Designing a minibinder for a bacterial HTH cro/C1-type domain-containing protein

Target sequence: MEFNTNMKKMFGKRLRELRTSKMLTQETVAELIDIKPENYSRIENGLSFPKPENIVKISKVLNVEIAELFQFSHLNDYDKILDAIIEKLKTDKDTTVITYKFLKSIGKL

Starting binder: MSEREVRRLARRLAEAGARVVRRAMERRGPGNLTRGEREAKALTLAVDYLQDMLRTADDPEERRRILAELVDAGEDLSAAIRRVLAEQ

Computed backbone of the complex, before any changes:
Amino acid sequence: MEFNTNMKKMFGKRLRELRTSKMLTQETVAELIDIKPENYSRIENGLSFPKPENIVKISKVLNVEIAELFQFSHLNDYDKILDAIIEKLKTDKDTTVITYKFLKSIGKL
Amino acid sequence: MSEREVRRLARRLAEAGARVVRRAMERRGPGNLTRGEREAKALTLAVDYLQDMLRTADDPEERRRILAELVDAGEDLSAAIRRVLAEQ
């Protein structure tokens, strides 16, 4: 795996994290930065990397500093993420039911 | 329903769900959503995820499976949005 491929994957995951935290759809972000939704989807899936002008537009749409787009070290800590999820699900029945419904809805159960 | 019609409806539903949830977050603060609002949030994200999967899927059989899931999730999201709005 090349360094650039890993960076594109991490950057895409970070964009998805920031976008969903603000409850914006991919379609809405793509529309606001004036690119096709398919092209935005490729960025989030790590299949392409945005041109510098689109990085600036994305930061403005997400209302974050550009540096925040590159803060993705936490996305590689699988064990910490898994432990946090397990602990939450064990202690929060409502979240467990909602998580189950989400996974079922996207065909992952 | 045609693929184009499913995608158009799903887009509108995801946008509506996102708007409803954003307004709830503005009123109550993040972390204080009602059960119904949390369900609408999860279903909005599910529909958005399914649309993303469809945008990058090339295999016709996989695309058909994703479309079927999108119809089901869209119906659930529509119901969830109506429930949240009825509570206002």

All structures and binding changes here are computed predictions, not measurements.

Problem: With the starting binder as the parent, how is binding affected by the replacements p.Leu43Phe, p.Leu50Ile and p.Asp52Glu?

Solution: Negatively, with a large predicted loss, and the mutant cannot be placed reliably. In the parent's second helix, Leu50 rests on target Ile106, while Asp52 forms a salt bridge with target Arg16 and hydrogen bonds with Gln26, Ser41 and Asn45. Glutamate may be too long for that network, though no replacement is tested alone.

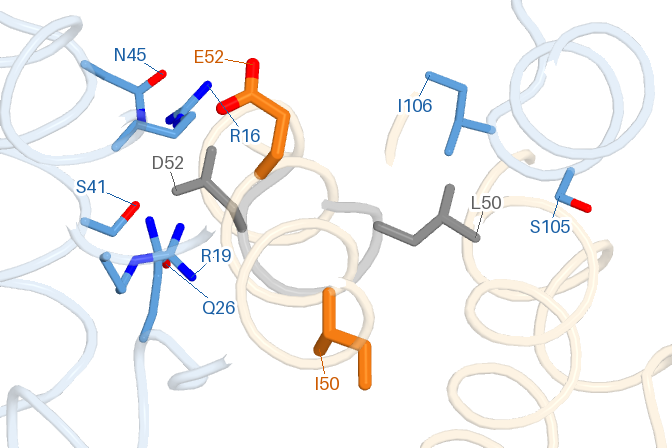
Binder p.Asp52Glu and p.Leu50Ile overlaid on the parent's pose near target Arg16, Gln26 and Ile106, with old side chains gray, new ones orange and target residues blue. Each close-up shows one of several predicted models, with close polar atoms joined by dashes; a bond that most other predictions lack is treated as absent in the text.

Problem: Would p.Glu15Gln with p.Ala73Ser hurt how the binder sticks?

Solution: Yes, it is predicted to hurt badly, leaving the pose uncertain. Glu15, in the first helix, lies near the like charge of target Glu31, and Ala73, in the third, grazes target Ser105. These contacts do not explain the loss.

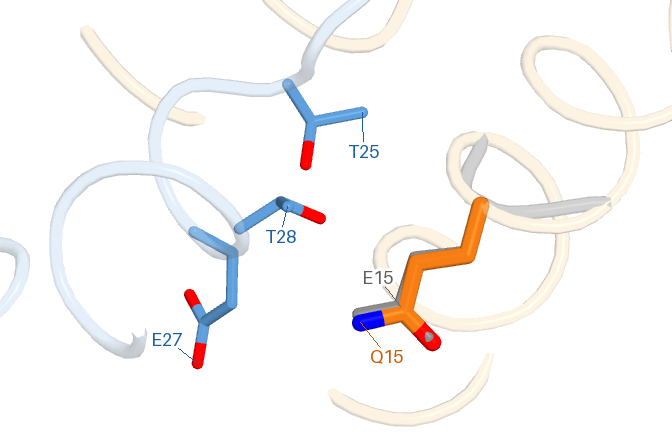
Binder p.Glu15Gln overlaid on the parent's pose near target Thr25, Glu27 and Thr28.

Problem: If p.Glu15Lys, p.Arg38Val and p.Tyr49Gln were the only differences from the parent, would binding remain the same?

Solution: No, it is expected to fall sharply, with no dependable pose. Lysine might seem to suit target Glu31, but the other replacements shorten side chains that lie against the target: Arg38 on Ile98, and Tyr49 on Arg16 and Ile106.

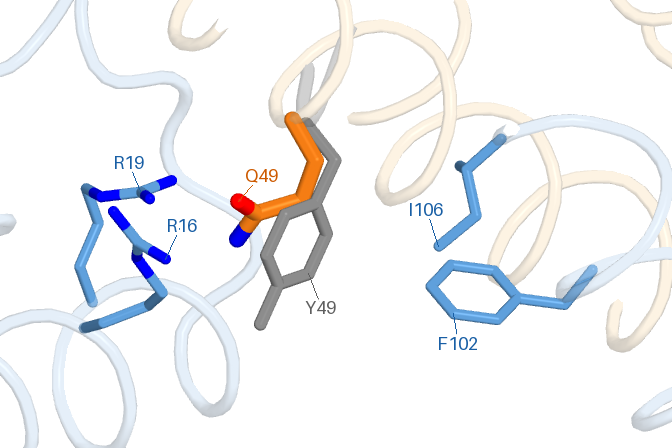
Binder p.Tyr49Gln overlaid on the parent's pose near target Arg16 and Ile106.

Problem: How is binding affected by p.Met25Gln, p.Asp52His and p.Arg55Leu?

Solution: Very negatively in the prediction, which finds no convincing fit. The parent's Met25 touches target Met23, and its Arg55 pairs with target Glu27 and hydrogen bonds to Gln26. Leucine can make neither polar link, and histidine may crowd the Asp52 site.

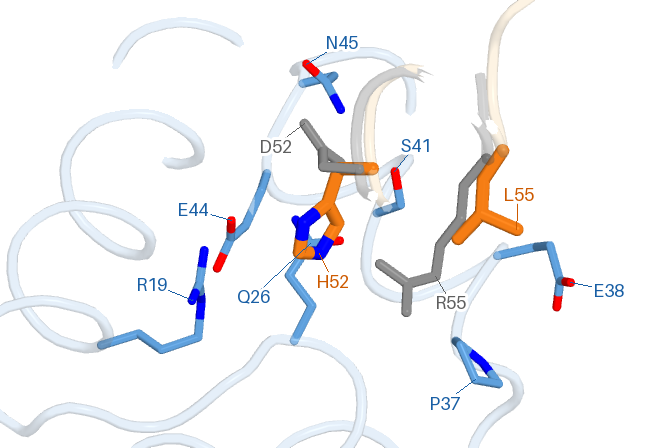
Binder p.Asp52His and p.Arg55Leu overlaid on the parent's pose near target Gln26, Ser41 and Asn45.

Problem: Would p.Glu15Asp, p.Arg35Ile and p.Arg55Glu hurt binding?

Solution: Yes, severely, according to the model, and the pose becomes unreliable. Position 15 stays acidic, but Ile35 cannot keep the salt bridge to target Asp94, and Glu55 would bring a like charge toward target Glu27, a plausible source of repulsion.

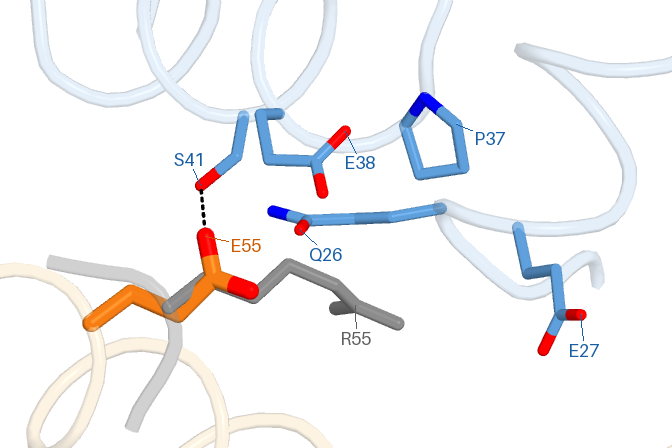
Binder p.Arg55Glu near target Gln26, Glu27 and Pro37.

Problem: With only p.Leu43Glu and p.Asp48Glu, would binding remain the same?

Solution: No, predicted binding drops steeply, and the placement is doubtful. Leu43 only brushes target Ser105, but Asp48 pairs with target Arg19 and hydrogen bonds to the Gln26 backbone. Its exact length may matter, although the new charge at 43 could also be responsible.

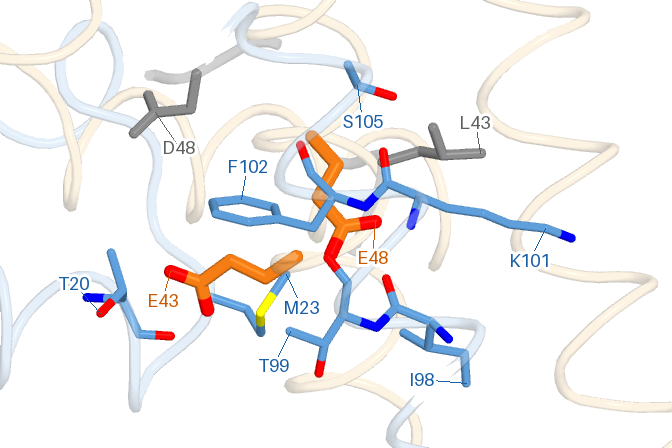
Binder p.Asp48Glu and p.Leu43Glu overlaid on the parent's pose near target Thr20, Met23 and Ser105.

Problem: How is binding affected by p.Leu43Phe, p.Thr56Asn and p.Glu69Arg?

Solution: Positively, with a large predicted gain, and this mutant becomes the parent. Positions that only skimmed the target now engage it: Phe43 lies against target Lys101, Asn56 hydrogen bonds to Ser41, and Arg69, in the third helix, rests on Gly107. Together these seem to outweigh binder Tyr49 leaving target Arg16 and binder Arg35 nearing the like charge of Lys101.

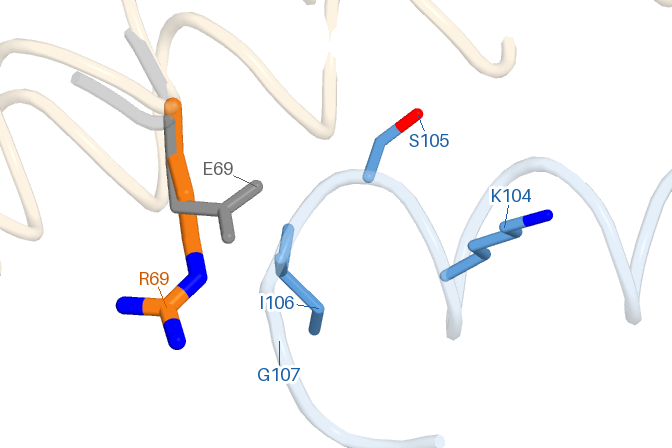
Binder p.Glu69Arg near target Lys104, Ser105 and Gly107.

Problem: Would p.Ala18Val, p.Arg55Glu and p.Arg69Ile hurt binding?

Solution: Yes, a heavy loss is predicted, with no trustworthy pose, so the parent stays. Valine adds bulk near target Met23 and Thr25, and isoleucine may not reach target Gly107. Charge reversal beside target Glu27 again accompanies a collapse, which makes Glu55 a suspect.

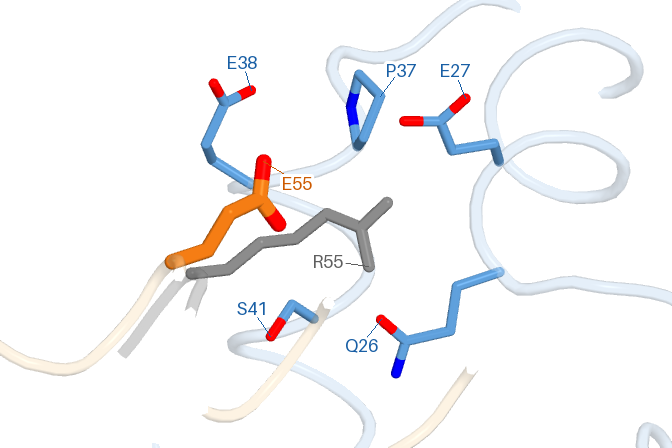
Binder p.Arg55Glu overlaid on the parent's pose near target Gln26 and Glu27.

Problem: If p.Phe43Leu and p.Asp48Asn were the only differences, would binding remain the same?

Solution: No, it is expected to decrease greatly, and the pose is unresolved. The mutant gives up both the ring against target Lys101 and the charge facing target Arg19. Since the starting binder docks with Leu43, neutralizing Asp48 looks the likelier cause.

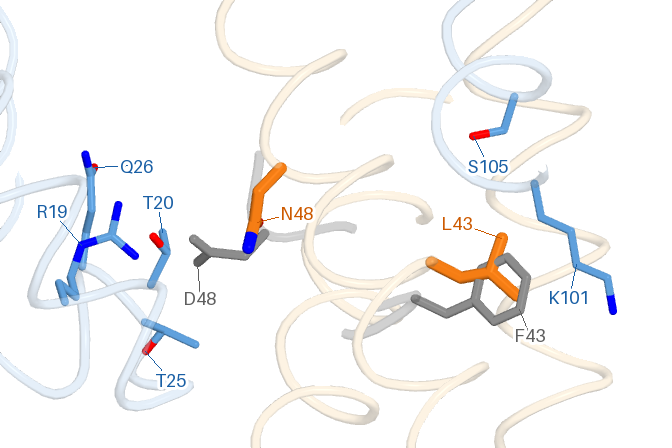
Binder p.Asp48Asn and p.Phe43Leu near target Arg19, Gln26 and Lys101.

Problem: How is binding affected by p.Phe43Gln, p.Arg55Lys and p.Asn56Leu?

Solution: Negatively, by a wide predicted margin, and the model cannot settle on a pose. The Phe43 ring goes, and Leu56 cannot hydrogen bond to target Ser41. Lys55 stays positive but may not span target Gln26 and Glu27 as arginine does.

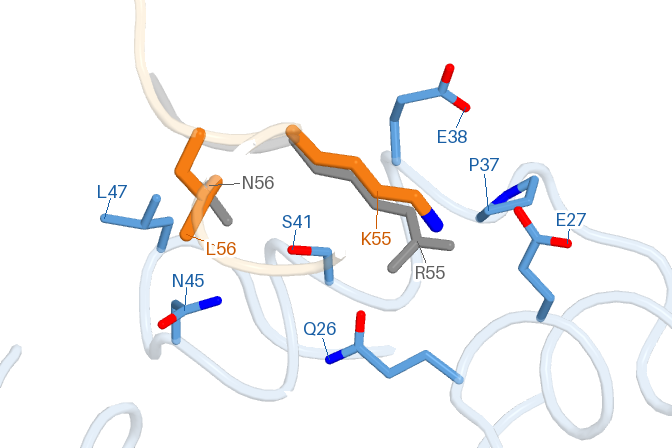
Binder p.Arg55Lys and p.Asn56Leu overlaid on the parent's pose near target Gln26, Glu27 and Ser41.

Problem: Would p.Ser2Asn, p.Tyr49Glu and p.Asp52Asn hurt binding?

Solution: No, likely no real effect in the prediction, and the parent is kept. Position 2 has no lasting target contact, and Glu49 touches target Ile106 as tyrosine does. Asn52 loses the salt bridge to target Arg16 but keeps the hydrogen bonds, suggesting that shape matters more than charge there.

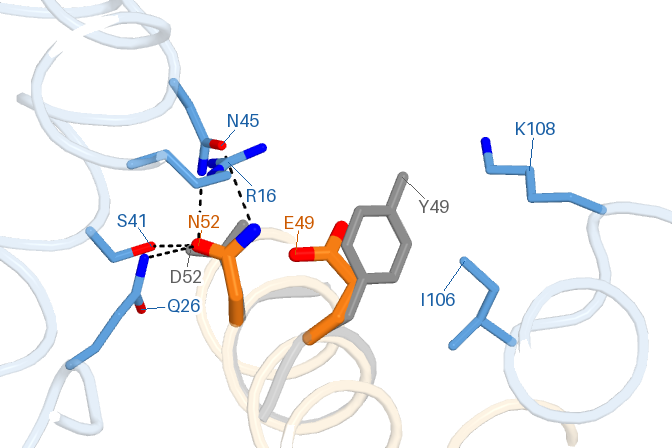
Binder p.Asp52Asn and p.Tyr49Glu near target Arg16, Gln26 and Ile106.

Problem: With only p.Val21Met and p.Arg38Ile, would binding remain the same?

Solution: No, computed binding falls drastically, without a credible pose. In this parent, Arg38 pairs with target Asp92 and hydrogen bonds to Thr95, which isoleucine cannot do. Methionine may also crowd the spot where Val21 meets target Met23.

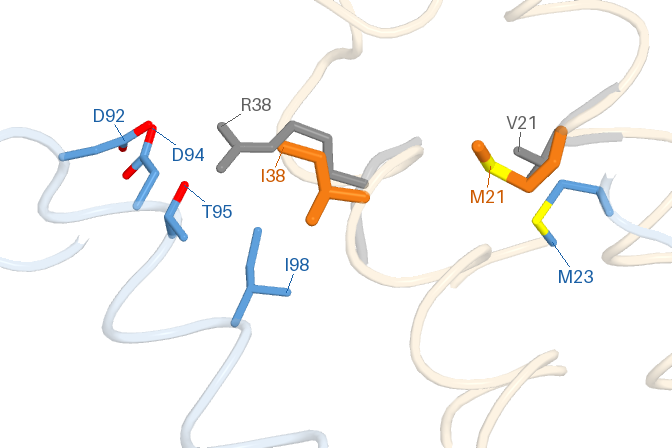
Binder p.Arg38Ile and p.Val21Met overlaid on the parent's pose near target Met23, Asp92 and Thr95.

Problem: How is binding affected by p.Tyr49Glu and p.Met53Gln?

Solution: Positively, the model predicts, and this mutant becomes the parent. Glu49 keeps its contact with target Ile106 and adds a salt bridge to Arg16. Where Met53 only grazes target Ile106, Gln53 hydrogen bonds to its backbone. Glu49 brings no net gain in the earlier mutant with Asn52, so the benefit may depend on its neighbors.

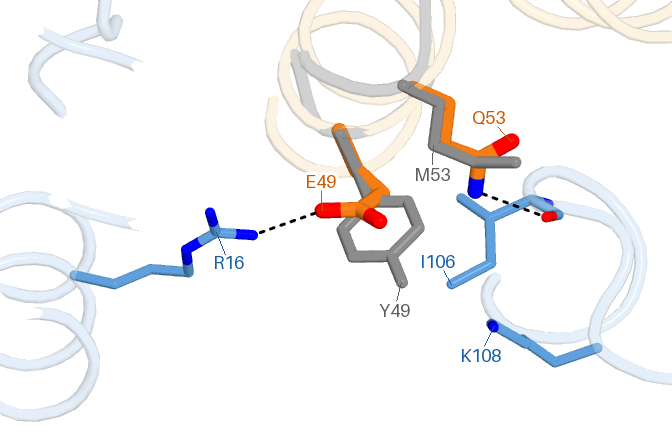
Binder p.Tyr49Glu and p.Met53Gln near target Arg16 and Ile106.

Problem: Would p.Ala40Leu and p.Val71Ala hurt binding?

Solution: Yes, it is predicted to hurt, so both are dropped. Neither position steadily touches the target, before or after, yet binder Arg35 slips off target Ile98. Altered packing between the binder's second and third helices may be the cause.

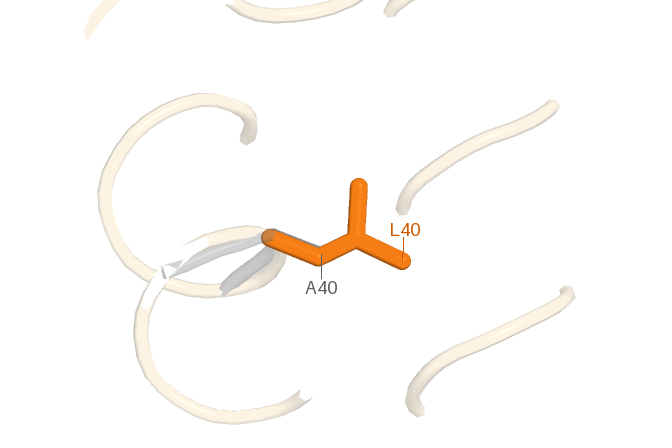
Binder p.Ala40Leu, with no target residue close enough to draw.

Problem: If p.Arg35Leu and p.Asp52Asn were the only differences, would binding remain the same?

Solution: Yes, roughly, in the prediction, and the parent stays. Leu35 still rests on target Asp94 and Ile98, shedding both the Asp94 salt bridge and the like charge near Lys101, effects that may cancel. Binder Arg38 also loses its bridge to Asp94, while Asn52 again preserves the hydrogen bonds.

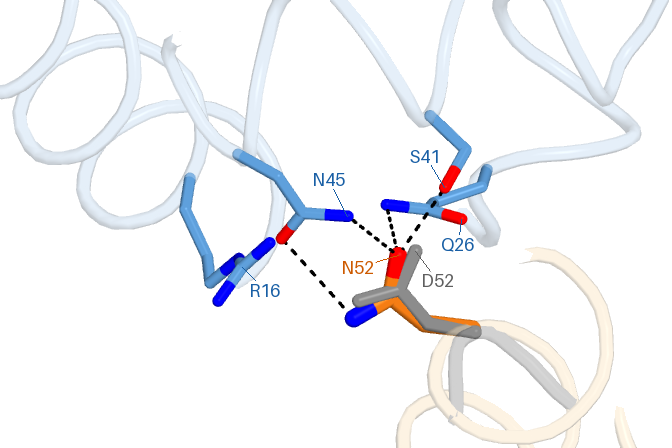
Binder p.Asp52Asn near target Arg16, Gln26, Ser41 and Asn45.

Problem: How is binding affected by p.Ala16Glu, p.Asp52Asn and p.Asp58Thr?

Solution: It isn't, really, as modelled, so none is carried forward. Binder positions 16 and 58 make no persistent target contact. Asn52 once more holds target Gln26, Ser41 and Asn45, so its salt bridge to Arg16 appears dispensable.

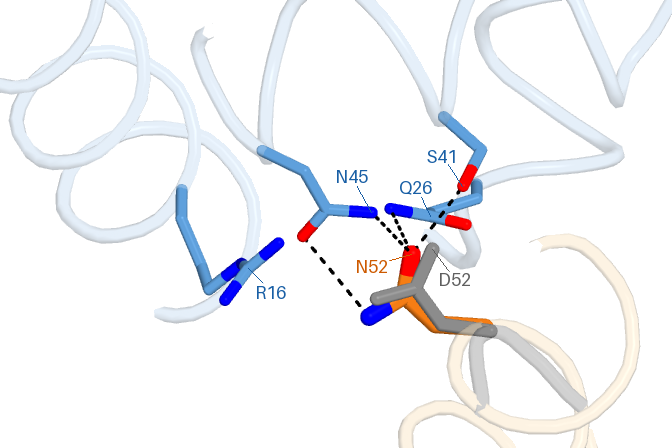
Binder p.Asp52Asn beside target Arg16, Gln26, Ser41 and Asn45.

Problem: Would p.Ala14Ser, p.Arg38Asn and p.Gln53Trp hurt binding?

Solution: Yes, weaker binding is predicted, and the parent stays. Ser14 brushes target Thr25 as alanine does. Asn38 loses the links to target Asp94 and Thr95, Trp53 loses the bond to the Ile106 backbone, and binder Arg35 no longer lies against Asp94 and Ile98. A new bond from Arg69 to the target Lys104 backbone evidently does not compensate.

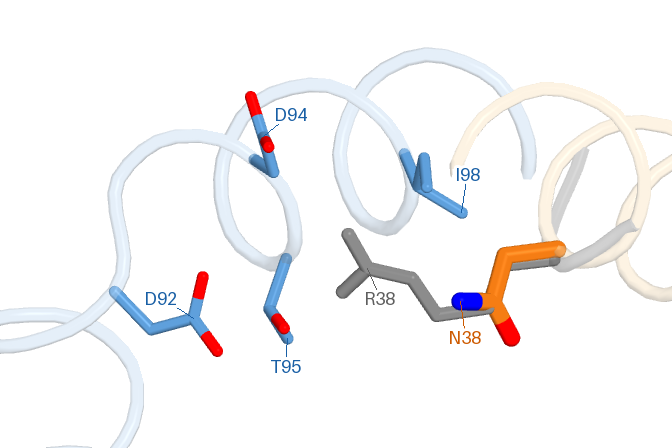
Binder p.Arg38Asn near target Asp94, Thr95 and Ile98.

The best design carries p.Leu43Phe, p.Tyr49Glu, p.Met53Gln, p.Thr56Asn and p.Glu69Arg, and is predicted to bind far better than the starting binder.

Final binder: MSEREVRRLARRLAEAGARVVRRAMERRGPGNLTRGEREAKAFTLAVDELQDQLRNADDPEERRRILARLVDAGEDLSAAIRRVLAEQ

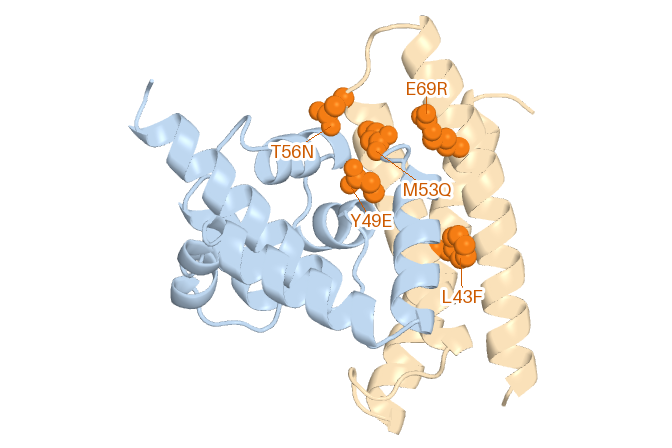
The whole final complex, target pale blue and binder pale orange, with side chains that differ from the start as orange spheres.

Although replacements are only tested in groups, the predictions favor a second helix with precisely sized polar side chains: Asp48 facing target Arg19, aspartate or asparagine at 52 among target Gln26, Ser41 and Asn45, Arg55 against target Glu27, and Arg38 reaching target Asp94 and Thr95. Nonpolar packing comes from binder Val21, Met25 and Leu45 around target Met23, Ala46 on target Phe102, and Leu50 on target Ile106.

The predicted gains come where glancing contacts become definite ones: an aromatic ring at 43, hydrogen-bonding amides at 53 and 56, and a long arginine at 69, along with an acid at 49 for target Arg16. The predictions argue against lengthening 48 or 52, neutralizing 48, replacing either Arg38 or Arg55, and assuming that residues away from the target are free to change.